Biochemist: The target is an ankyrin repeat protein from the root-knot nematode Meloidogyne incognita, possibly just one domain of it, and the binder is a nanobody.

Target sequence: MDIFMASSIGNYALVEEYILNNNELVNYKNKKGWTPIMYSAQSGNMDVCKLLLDNGANPELTNDVGKNANDLAVYWGHPPFN

Starting nanobody: QVQLVESGGGLVQAGGSLRLSCAASGFTSSIYALRWYRQAPGKEREWVAAIKFSSGRTYYADSVKGRFTISRDNAKNTVYLQMNSLKPEDTAVYYCNVIERLGPRYSRNYWGQGTQVTVSA

Where does the nanobody sit?

Structural biologist: On a mostly helical surface. The target's L20 lies against several nanobody side chains, with Y12, the acidic E16, E17 and D47, and a number of asparagines nearby. Numbering runs sequentially along each chain, with no antibody scheme. All structures and binding effects here come from computation, not from measurement at the bench.

Biochemist: Each step mutates the template, meaning the best design so far. The first is A33F in CDR1, where alanine rests against the target's L20. Is predicted binding enhanced?

Structural biologist: No, greatly diminished. The variant has no reliable modelled placement on the target. There is probably too little room for a phenyl ring.

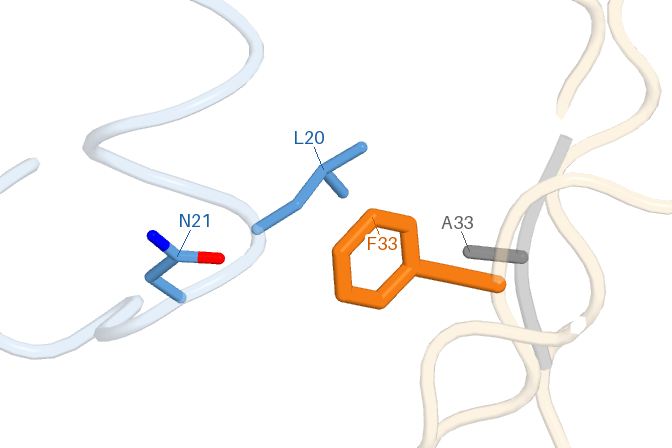
A33F near the target's L20 and N21, with the old side chain gray, the new one orange and target residues blue. In every panel, a dashed line is a polar contact in that particular model; a bond that most other predictions lack is treated as absent in the text.

Biochemist: Next is Y32R+R35H+R101K. In CDR1, Y32 contacts the target's E16 and L20 and hydrogen-bonds to E17, while R35 touches L20 and hydrogen-bonds to N55. In CDR3, R101 forms a salt bridge with E16. Where does this variant land relative to the template?

Structural biologist: Far below it in the predictions, with no dependable docking. Histidine and lysine may not reproduce arginine's reach and bonding geometry, but the mutations can't be judged separately.

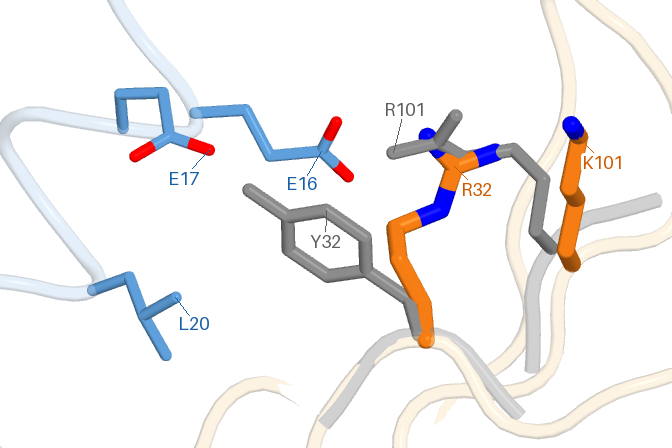
Y32R and R101K laid onto the earlier pose, near the target's E16, E17 and L20.

Biochemist: How would R101V alone, removing that salt bridge to E16, change the interaction?

Structural biologist: It is predicted to weaken it greatly, leaving the placement uncertain. Valine is short and uncharged, so the arginine's pairing with this acid seems to matter.

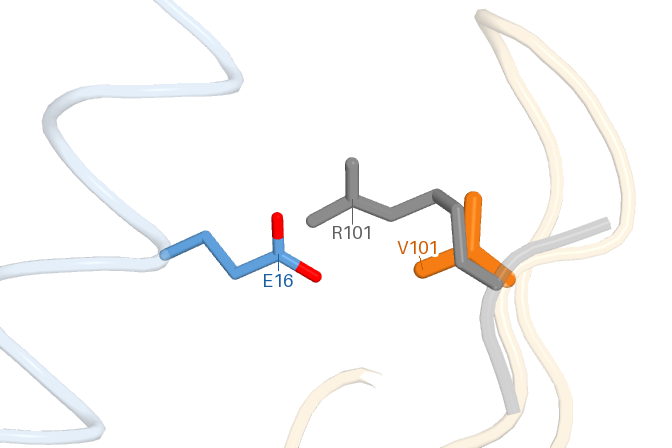
R101V laid onto the earlier pose, beside the target's E16.

Biochemist: P104 in CDR3 only grazes the target's Y12. Is predicted binding enhanced by P104A?

Structural biologist: No, essentially unaltered, so proline stays. Alanine grazes Y12 too, and the nanobody's R35 slips off L20. The proline ring apparently contributes little.

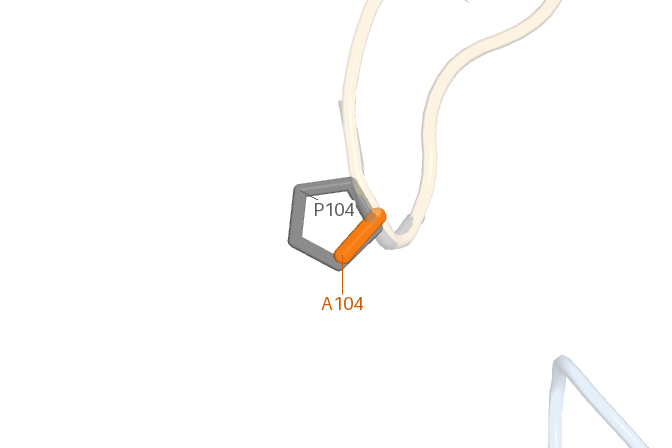
P104A, with no target residue close enough to be drawn.

Biochemist: Y59 in CDR2 lies against the target's L20 and N21. Where does Y59F land?

Structural biologist: Above the template in predicted binding, and it becomes the new template. Phenylalanine touches the same residues, so the contacts don't explain the gain.

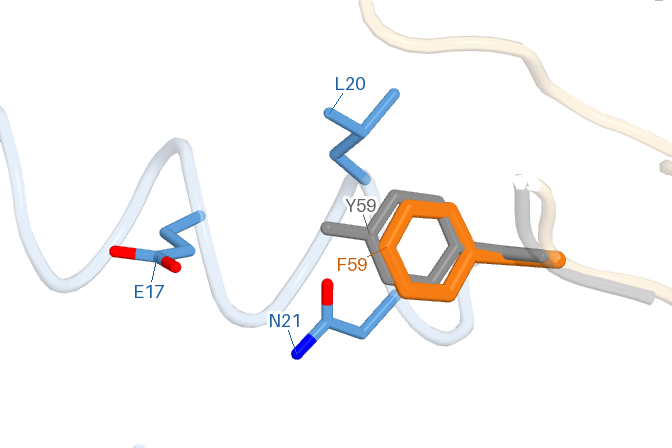
Y59F with the target's E17, L20 and N21.

Biochemist: Now F59L+R101Q+R105F. F59 meets L20 and N21, and R101 pairs with E16. R105, in CDR3, hydrogen-bonds to the backbone of the target's G10, leans on Y12 and forms a salt bridge with D47. How would the interaction change?

Structural biologist: It is expected to weaken sharply, and no trustworthy complex emerges. Losing positive charges that face target acids is a plausible cause, though no single mutation can be blamed.

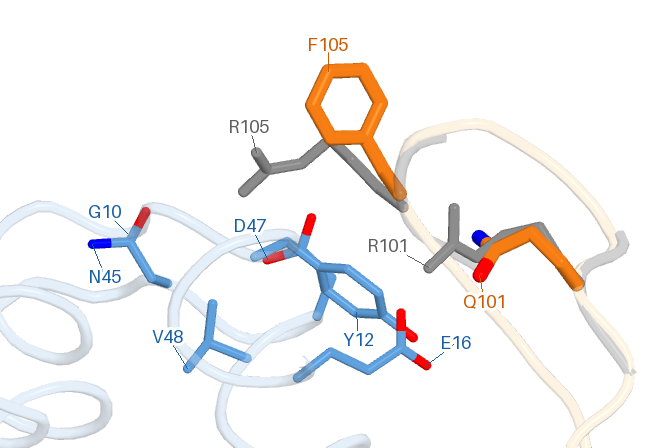
R105F and R101Q laid onto the earlier pose, near the target's G10, Y12, E16 and D47.

Biochemist: In this template, the nanobody's Y32 rests against E16 and L20. Does Y32L enhance predicted binding?

Structural biologist: Yes, and it is carried forward. Leucine keeps those contacts while the surroundings adjust. The nanobody's W47 reaches the target's E24, K52 hydrogen-bonds to N21, and I99 meets L20, as A33 and F59 ease away from L20. A smaller nonpolar side chain may let the surfaces settle together better.

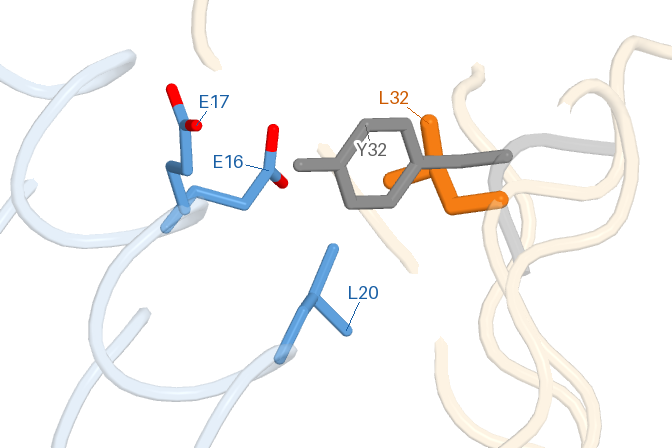
Y32L with the target's E16, E17 and L20.

Biochemist: Then A33M+F59V+Y106E. A33 now just brushes L20, F59 contacts N21, and Y106 in CDR3 skims the target's Y12 and K50. Where does this land?

Structural biologist: Far below the template, by prediction. M33 presses against L20, V59 still meets N21, and E106 skims only Y12. The nanobody's E44 gains a hydrogen bond to the target's N58, and R105 a backbone one to Y12. However, L32 loses E16, and K52 loses L20 and N21. Bulk at 33 may displace its neighbours, but this step doesn't isolate that.

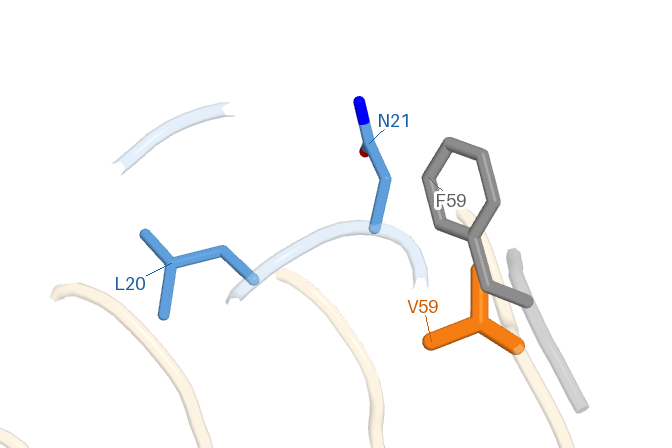
F59V beside the target's L20 and N21.

Biochemist: How would R105G change the interaction, given that arginine's links to G10, Y12 and D47?

Structural biologist: It would weaken it greatly, according to the predictions, which give no convincing pose. Arginine offers charge, hydrogen-bond donors and a long surface for packing. Glycine offers none of that and may also loosen the loop.

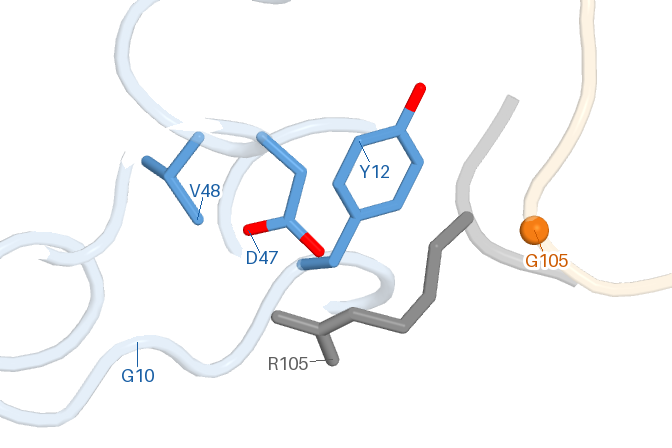
R105G laid onto the earlier pose, near the target's G10, Y12, D47 and V48.

Biochemist: N109 in CDR3 hydrogen-bonds to the backbone of the target's D54. Is predicted binding enhanced by N109R?

Structural biologist: No, greatly diminished. Yet arginine keeps that bond, lies against D54 and adds a salt bridge to it. The contacts don't account for the drop, a reminder that a new salt bridge guarantees nothing.

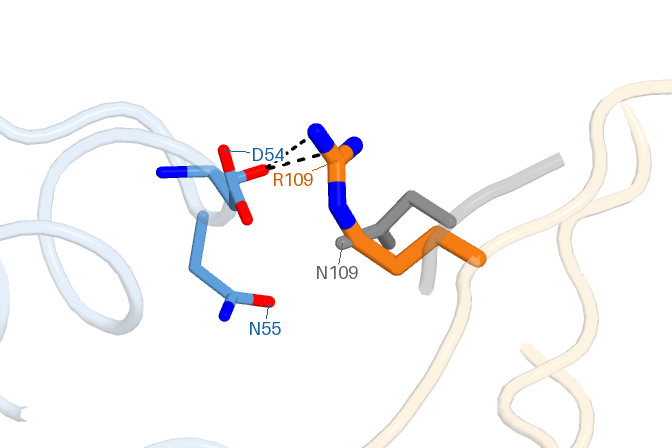
N109R with the target's D54 and N55.

Biochemist: Next is I99Y+Y106S+S107H, all in CDR3. I99 contacts L20, Y106 skims Y12 and K50, and S107 hydrogen-bonds to E16 and, through its backbone, to Y12. Where does the variant land?

Structural biologist: Above the template in the predictions, and all three mutations are kept. Y99 hydrogen-bonds to E16 and nestles against the target's E16, L20 and L51. The backbone of S106 bonds to Y12. H107 hydrogen-bonds to Y12 and D54 and lies along K50, L51 and D54. Rings with polar groups probably suit this mix of leucines and charged residues, though the credit belongs to the set.

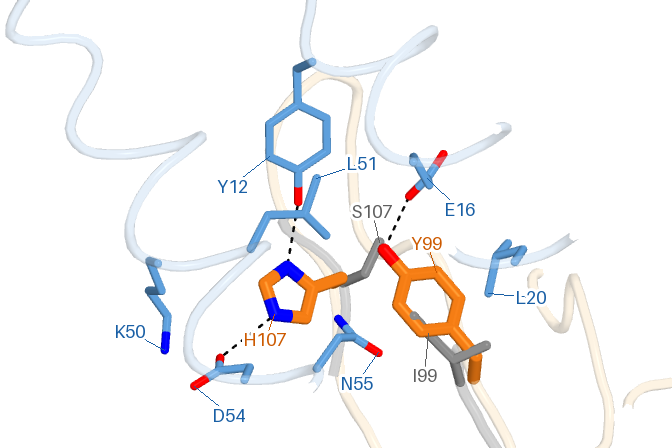
S107H and I99Y among the target's Y12, E16, L20, K50, L51, D54 and N55.

Biochemist: Take Y99W+S106D+N109Y. Y99 has that hold on E16, L20 and L51, S106 bonds to Y12, and N109 to the D54 backbone. How would the interaction change?

Structural biologist: It is predicted to weaken greatly. W99 spreads onto the target's I19 and N55 but lacks the hydrogen bond to E16. D106 makes no lasting contact, and Y109 meets D54 and N55, bonding to N55. The nanobody's H107 trades K50 and L51 for contact with Y12 and a bond to E16, while R105 loses G10. Together, the mutations seem to shift CDR3 out of its seat.

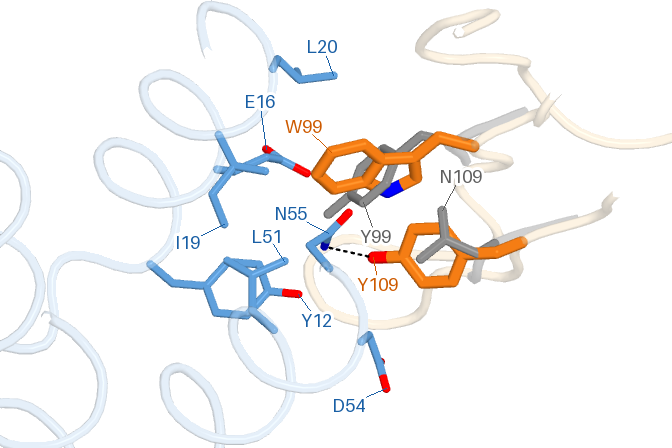
Y99W and N109Y among the target's Y12, E16, I19, L20, L51, D54 and N55.

Biochemist: The nanobody's L32 now rests against L20. Is predicted binding enhanced by L32V?

Structural biologist: No, essentially unaltered, and leucine stays. The shorter valine scarcely reaches L20, suggesting that this contact matters little in the present template.

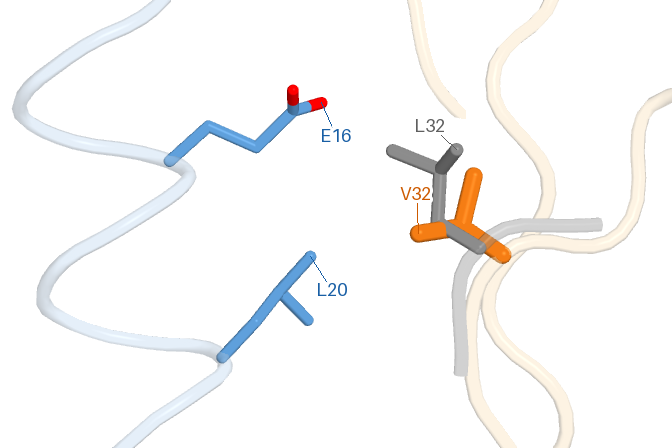
L32V with the target's E16 and L20.

Biochemist: The nanobody's R35 hydrogen-bonds to N55. Where does R35Q land?

Structural biologist: Far below the template in predicted binding. The modelled nanobody adopts a different pose, with Q35 bonding to the backbone of the target's G77 and touching P79. Glutamine may be too short to hold the original arrangement.

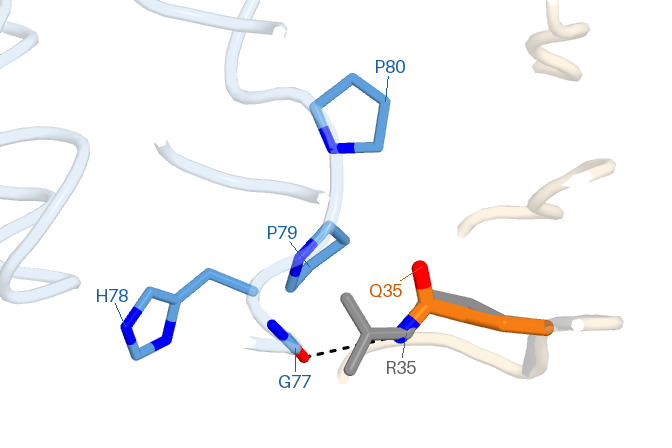
R35Q near the target's G77, H78, P79 and P80, with the old binder laid onto the new pose.

Biochemist: Consider Y99S+P104H+R105E. Y99 engages E16, L20 and L51, P104 grazes Y12, and R105 holds G10, Y12 and D47. How would the interaction change?

Structural biologist: It is expected to weaken severely, with no credible placement. Serine gives up the ring's packing, and glutamate would bring a negative charge toward the target's D47. Either could hurt, and the histidine's part is unknown.

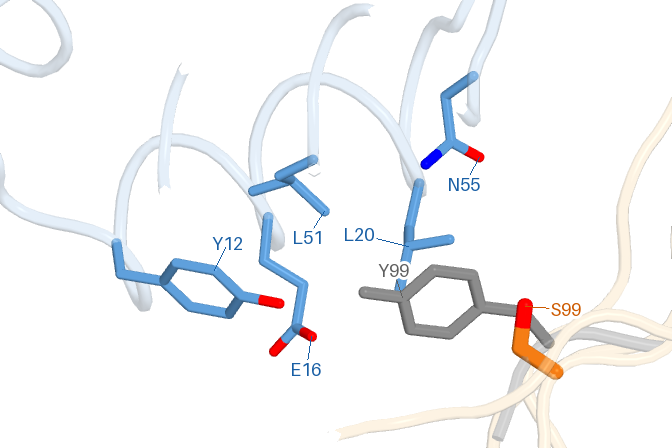
Y99S laid onto the earlier pose, near the target's Y12, E16, L20, L51 and N55.

Biochemist: The nanobody's F59 contacts N21. Is predicted binding enhanced by the reversal, F59Y?

Structural biologist: No, essentially unaltered, so F59 remains. Tyrosine meets N21 just as phenylalanine does. The earlier advantage of dropping the hydroxyl may depend on the rest of the interface.

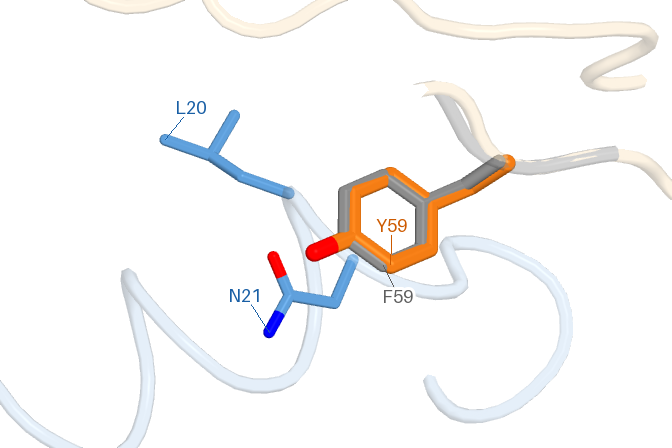
F59Y beside the target's L20 and N21.

Biochemist: Where does R35L land, replacing the arginine that bonds to the target's N55?

Structural biologist: Far below the template in the predictions, with no well-defined complex. Leucine's side chain cannot hydrogen-bond. Since polar glutamine also fares poorly, arginine's length or charge probably matters too.

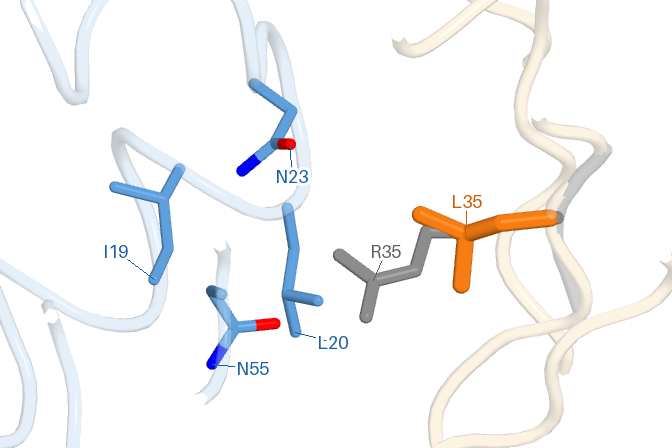
R35L laid onto the earlier pose, near the target's I19, L20, N23 and N55.

Biochemist: Which design is best overall?

Structural biologist: The one carrying Y32L+Y59F+I99Y+Y106S+S107H. It is predicted to bind far better than the start, with a confidently modelled interface.

Final nanobody: QVQLVESGGGLVQAGGSLRLSCAASGFTSSILALRWYRQAPGKEREWVAAIKFSSGRTFYADSVKGRFTISRDNAKNTVYLQMNSLKPEDTAVYYCNVYERLGPRSHRNYWGQGTQVTVSA

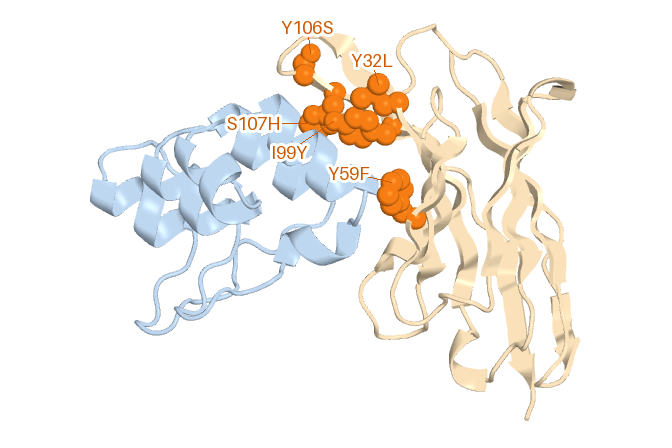
The whole final complex, with the target pale blue, the nanobody pale orange and side chains that differ from the start as orange spheres.

Biochemist: So what does this target want from a binder?

Structural biologist: The predictions favor keeping the nanobody's arginines: R35 for the target's N55, R101 for E16, and R105 for G10, Y12 and D47. Replacing any one alone brings a large predicted loss. They also favor Y99, S106 and H107 as a set, covering the target's leucines while hydrogen-bonding to E16, Y12 and D54.

Nanobody position 32 suits a modest nonpolar side chain, leucine or valine, and 59 an aromatic ring against N21. Position 104 tolerates alanine. The nanobody's K52 and framework Y37 and W47 meet the target from L20 to E24, though their importance is untested.

The predictions argue against bulk at 33 and against large replacements for N109. Acids at 105 or 106 are suspect too, but appear only in combinations. Extra contacts alone are a poor guide, and the favored designs add them while keeping the arginines in place.